Scientist: The target is a protein containing a clathrin heavy chain linker core motif domain, from Bilateria: MVDVFTEYNLIQQCTSFLLDALKNNRPSEGPLQTRLLEMNLMHAPQVADAILGNQMFTHYDRAHIAQLCEKAGLLQRALEHYTDLYDIKRAVVHTHLLNPEWLVNFFGSLSVEDSLECLRAMYRLTSGRTCR

The starting design is a 79-residue minibinder: MSRRELKEYYSNVATGFKNLFKALKKRLLRMARERAGGPDGELVREYVDRAIEELDEMYEAFMRHLERRLERELEALDQ

In silico complex, binder last:
């Protein structure tokens, strides 16, 4: 089994190198941007969160990174990337303990009908079968 | 996290949901007002009334869920 301490140090060194190498956000560097975000979403999610929050890159595979964000528990980042209601509903049902002010603004960016559909999805998870 | 901090956290979450539901109700009522007097005004009003009833039901369920979660986490702190 690979030593977790050694693996973490290698990921940090690779991340530092790639951040400098990719800092100019060139269109041809999209695959490396994707790989850098993948690596950190798997092994150092807070680093990926910082990279995404600073909007350093624009050429990576957004659909793929959104799914990895969701898997890593970075639901706000996933929702920032998703455009399809099915993906939005799947991700949003787990956000009720996240930043409530962010949720108000996010739902403000949706139609009233899409917001209702998201709330209905959240409701089904919290209530299950009613015991009335 | 201390008992006080845990209670404050859940209070903030509950306030956020209260504000979210309030904002959605306002948007629904605005939609009904803007369509009043138009050809679909009565249908829109009926839709809005049902949606608000649904929102009230969902709000109560979310608040009960948050209360249960707080109780479980407070019991865990006592361990």

What does the site look like?

Colleague: It is a mostly helical stretch of the target, from T95 to T130, so any residue numbered 95 or above here is the target's. The binder's first helix lies along L97, F107, V112 and L119, and its second along L116, R120, M122, Y123 and T126. The structures and outcomes all come from a prediction model, so treat them as informed guesses rather than measurements.

Scientist: The first step makes two mutations in helix 1, N to I at position 12 and L to Y at position 28. What happens?

Colleague: The variant is much less likely to bind, by the model. In the starting design, N12 only grazes the target's P100, while L28 rests against V112. The variant has no reliable placement on the target, so neither mutation can be singled out. The starting design remains the parent sequence, the best so far.

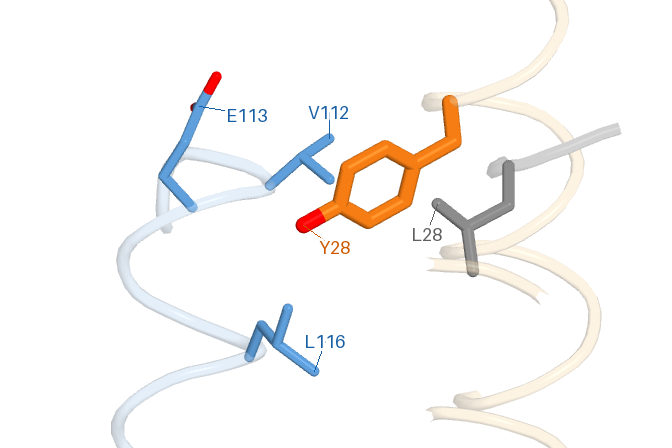
L to Y at binder position 28 near target V112, E113 and L116, with the old side chain gray, the new one orange and target residues blue, as in all close-ups. Here and below, any dashes link polar atoms that lie close in one sampled model; only those that persist from model to model count as bonds in the text.

Scientist: What about H to D at position 65, in helix 2?

Colleague: That gives a better predicted binder. The aspartate keeps the histidine's contact with target T126 and adds a salt bridge to R129. A negative charge beside that arginine plausibly outweighs the contact that binder L20 loses with V104. D65 joins the parent sequence.

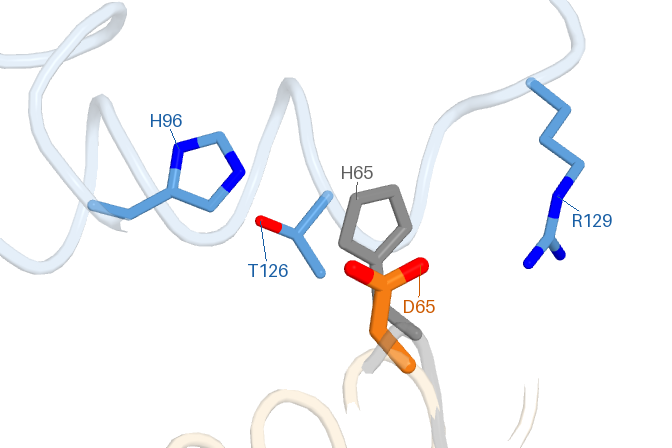
H to D at position 65, with target H96, T126 and R129.

Scientist: Next is F to I at position 21, in helix 1.

Colleague: By the model, binding becomes far less likely. F21 sits against target L119, which the shorter isoleucine hardly reaches. Binder F17 and F62 also lose M122, and Y9 loses its hydrogen bond to the L97 backbone. The ring may therefore support the packing around it. F21 stays.

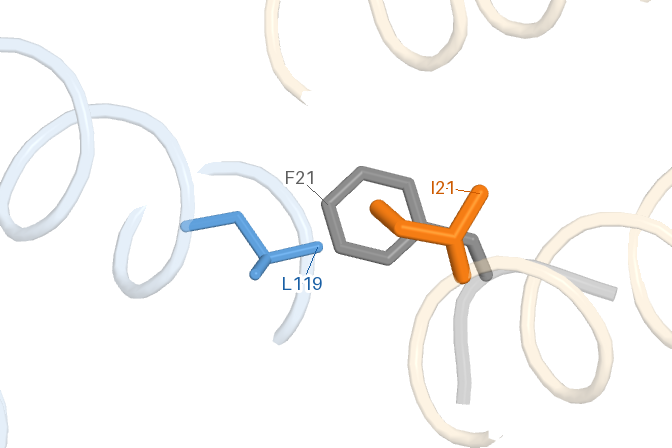
F to I at position 21, with target L119.

Scientist: And L to S at position 24, one turn along?

Colleague: It makes a much poorer predicted binder. Leucine lies against target S115, whereas serine only brushes L119. Binder L20 regains V104, but R69 loses its hold on H96. A small polar side chain probably leaves a hollow in this largely nonpolar face, and the parent sequence keeps L24.

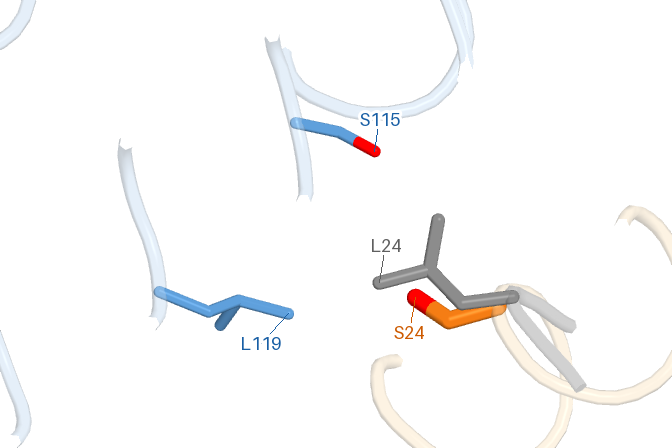
L to S at position 24, with target S115 and L119.

Scientist: How does helix 2 take E to F at position 57 with M to I at position 58?

Colleague: The pair is less likely to bind, by the model, and is dropped. F57 settles against target Y123, which the glutamate hardly met. But M58 spans L119, R120 and Y123, and isoleucine retains only Y123. Binder F62 also loses T126. The loss of methionine's long, flexible reach is a reasonable suspect, though the mutations aren't separated.

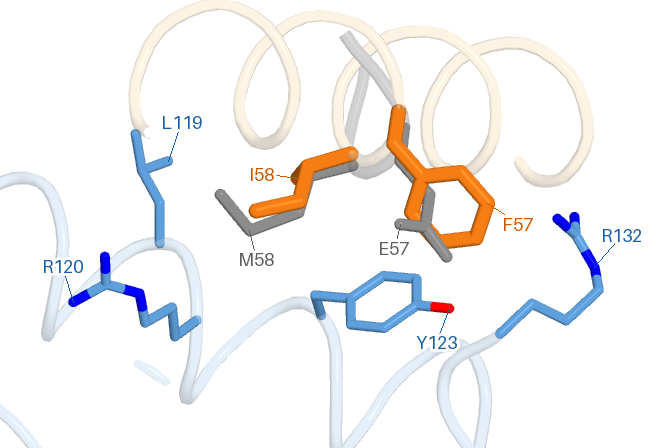
M to I at position 58 and E to F at position 57, with target L119, R120, Y123 and R132.

Scientist: The next step combines Y to L at position 9 and E to Q at position 54.

Colleague: The result is a far poorer predicted binder. In the parent sequence, Y9 in helix 1 hydrogen-bonds to the target's L97 backbone, and E54 in helix 2 forms a salt bridge with R120. Leucine has no hydroxyl and glutamine no charge, so either loss could matter. The model finds no convincing pose, and neither mutation is kept.

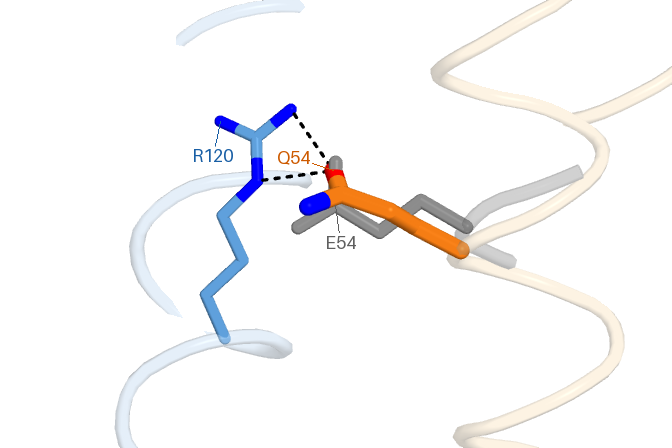
E to Q at position 54, with target R120.

Scientist: What follows from V to M at position 13, G to A at position 16 and F to D at position 17?

Colleague: The model rates this helix 1 variant less likely to bind. M13 adds target L97 to valine's contact with P100, and A16 meets P100 more fully than glycine does. D17 hydrogen-bonds to H96 but gives up the ring's packing on M122, while binder R69 loses H96. Putting a charge beside a nonpolar patch may be the cost. The parent sequence is unchanged.

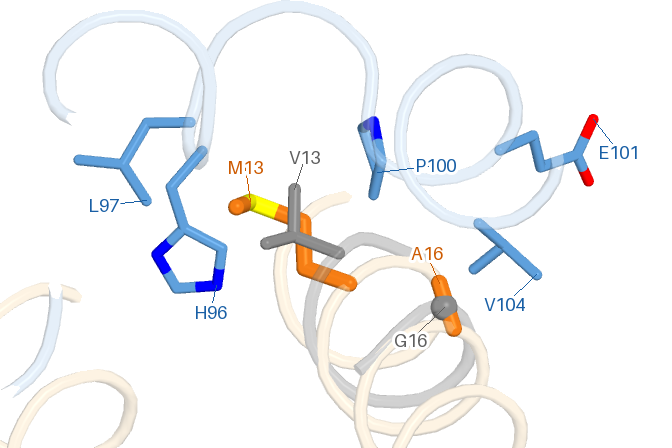
V to M at position 13 and G to A at position 16, with target H96, L97, P100, E101 and V104.

Scientist: Then comes A to D at position 61 with D to E at position 65.

Colleague: Binding is much less likely, by the model. D61 keeps alanine's contact with target Y123 and adds a hydrogen bond to it, but E65 holds neither T126 nor R129. Binder M58 loses R120, and F17 shifts from M122 to P100. Glutamate's extra length may misplace the charge, or the two neighboring acids may repel each other. Both are discarded.

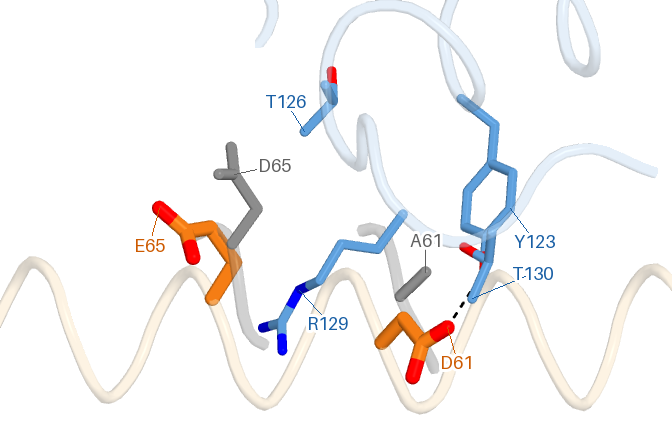
A to D at position 61 and D to E at position 65, with target Y123, T126, R129 and T130.

Scientist: How about G to A at position 16, L to F at position 55 and M to W at position 58?

Colleague: Together they yield a much poorer predicted binder, and none is carried forward. L55 ordinarily rests on target L116, M58 fits among L119, R120 and Y123, and G16 skims P100 and V104. Two bulky rings might crowd the helix 2 face, but without a dependable pose that is only an inference.

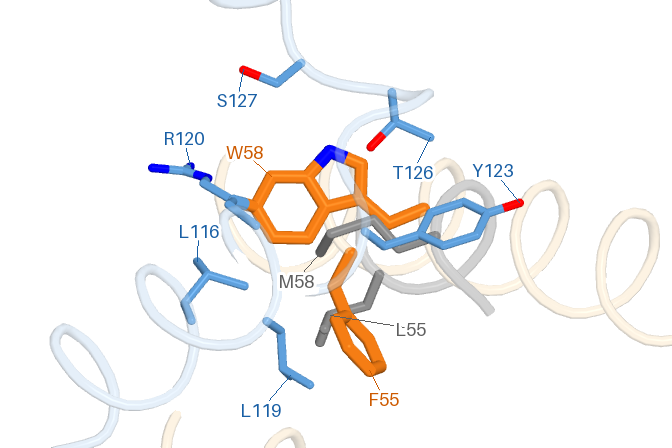
M to W at position 58 and L to F at position 55, with target L116, L119, R120, Y123, T126 and S127.

Scientist: And G to S at position 16, F to W at position 62 and R to Y at position 68?

Colleague: This one is a poorer predicted binder. S16 gains packing on target P100, and position 68 makes no lasting contact with either side chain. F62 touches M122, Y123 and T126, but tryptophan keeps just M122, suggesting the larger ring fits less well. Binder R27 also loses its hydrogen bond to the F107 backbone. The parent sequence stands.

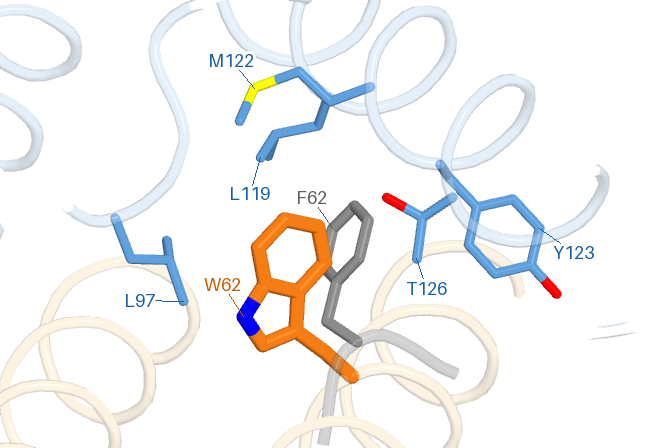
F to W at position 62, with target L97, L119, M122, Y123 and T126.

Scientist: Now take N to R at position 12 and V to R at position 13.

Colleague: The design is more likely to bind, by the model. Where asparagine only grazed target P100, R12 lies against it and forms a salt bridge with E101. R13 trades valine's P100 contact for hydrogen bonds to the backbone of L97 and L98. Arginine's length and its hydrogen-bond donors seem to suit this loop and the acid beside it. Both enter the parent sequence and share the credit.

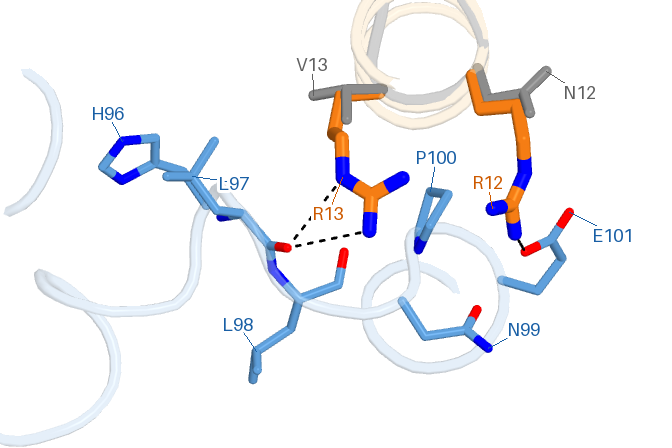
V to R at position 13 and N to R at position 12, with target H96, L97, L98, N99, P100 and E101.

Scientist: What does A to V at position 61 do?

Colleague: It leaves the design about equally likely to bind, by the model. Valine keeps target Y123 and reaches T126 too, so there is room for it, but the added contact brings no clear predicted benefit. The parent sequence keeps alanine.

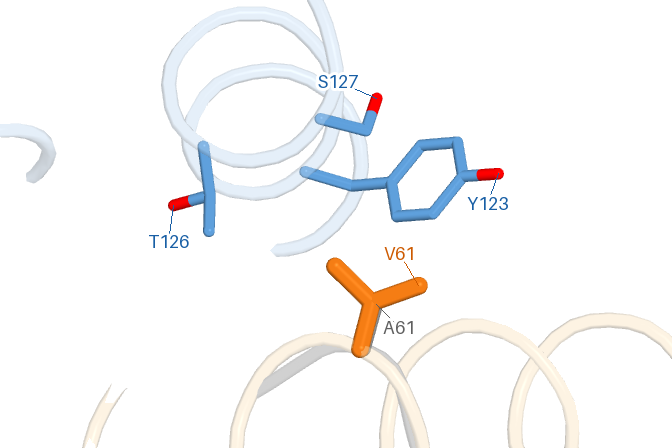
A to V at position 61, with target Y123, T126 and S127.

Scientist: Next, R to A at position 13 with L to E at position 20.

Colleague: That is a far poorer predicted binder, and both mutations are dropped. Alanine cannot make R13's side-chain hydrogen bonds to the target backbone, and glutamate puts a charge where L20 meets F107. Either could explain why the model can no longer place the binder with confidence.

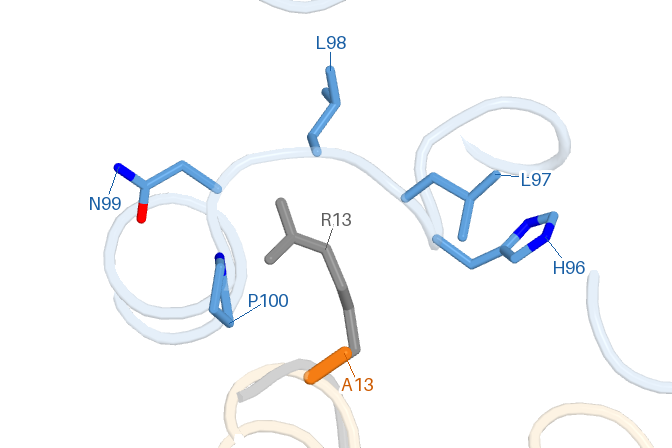
R to A at position 13, overlaid on the earlier design's pose, with target H96, L97, L98, N99 and P100.

Scientist: What about G to A at position 16, F to Y at position 17 and A to V at position 61?

Colleague: The combination is a better predicted binder and becomes the parent sequence. A16 rests on target P100, and alanine generally stabilizes a helix better than glycine. Y17 keeps M122 but not H96, and V61 again spans Y123 and T126. Binder R13 gains P100, although it and Y9 lose their hydrogen bonds to L97. V61 alone made little difference, so the gain probably involves position 16 or 17. A16 also appeared in poorer variants, so it is no guarantee.

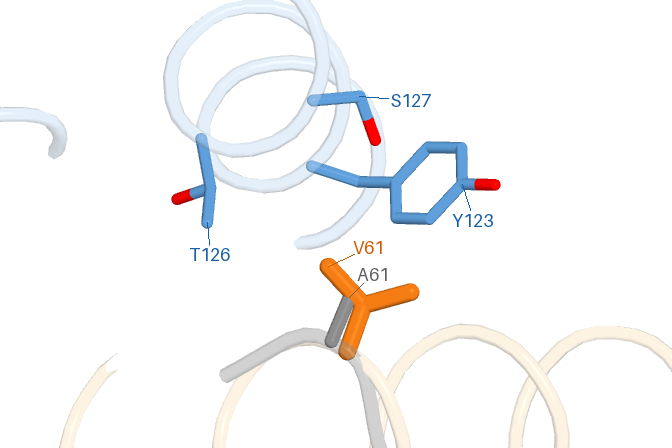
A to V at position 61, with target Y123, T126 and S127.

Scientist: And L to F at position 20?

Colleague: By the model, it is much less likely to bind. The ring keeps leucine's contacts with target F107 and L119 and even adds V104. Elsewhere, binder R13 picks up H96, but R12 loses P100, and E54 and M58 lose their packing on R120. The extra bulk may nudge both helices out of position. L20 stays.

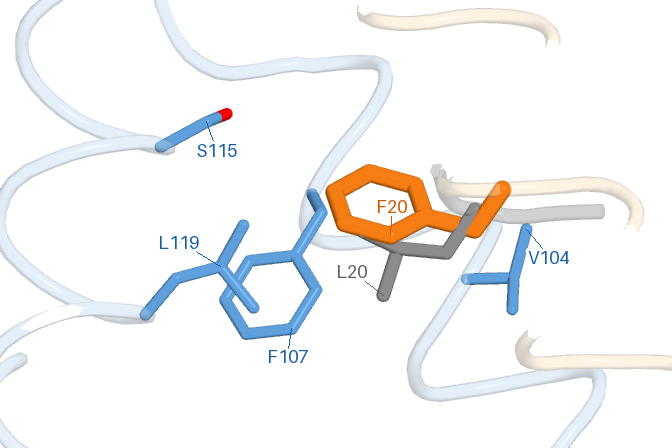
L to F at position 20, with target V104, F107, S115 and L119.

Scientist: What happens with Y to S at position 9 and L to W at position 28?

Colleague: The predicted binder is much poorer, and neither is kept. W28 adds target L116 to leucine's V112 contact, while S9 loses tyrosine's light touch on H96. Binder R12 lets go of P100 and E101, and R13 loses its hydrogen bond to L98. Either mutation could be unsettling that end of helix 1.

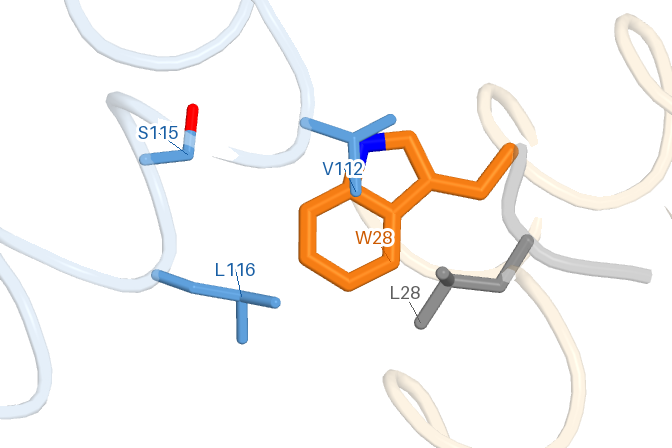
L to W at position 28, with target V112, S115 and L116.

Scientist: Which design comes out best overall?

Colleague: The one carrying R12, R13, A16, Y17, V61 and D65. It is a far better predicted binder than the start, with a confidently modelled interface: MSRRELKEYYSRRATAYKNLFKALKKRLLRMARERAGGPDGELVREYVDRAIEELDEMYEVFMRDLERRLERELEALDQ

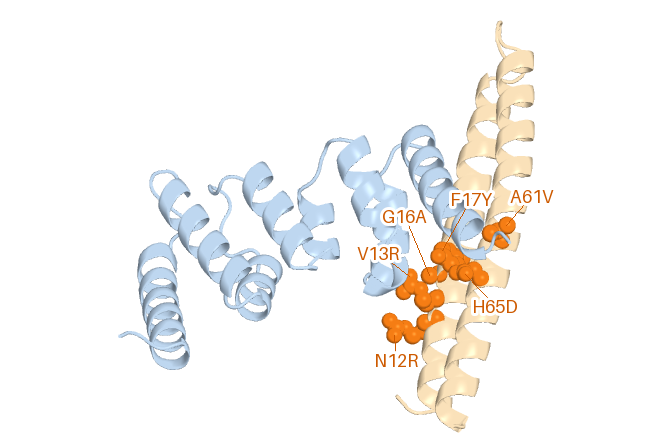
The whole final complex, with the target pale blue, the binder pale orange and side chains that differ from the start as orange spheres.

Scientist: So what does this target want from a binder?

Colleague: The predictions favor a closely fitted nonpolar center with polar contacts at its edges. On helix 1, that means L20 against target F107 and L119, F21 against L119, L24 and L28 against V112, and a ring at position 17 against M122. On helix 2, L55 covers L116, flexible M58 spans L119, R120 and Y123, and F62 meets M122, Y123 and T126. Alanine or valine suits position 61.

At the edges, they favor binder R12 beside target E101, R13 bonding to the backbone at T95 and L98, A16 against P100, and E54 paired with R120. Aspartate is preferred to histidine at position 65, although its salt bridge to R129 is absent from the final model.

The clearest things to avoid, by the model, are shrinking F21 or L24 and enlarging L20. With less certainty, because these came alongside other mutations, the predictions also disfavor acids at positions 17 and 20, replacing Y9, and bulkier rings at 28, 55, 58 and 62. An added contact is a poor guide when the rest of the interface shifts to accommodate it.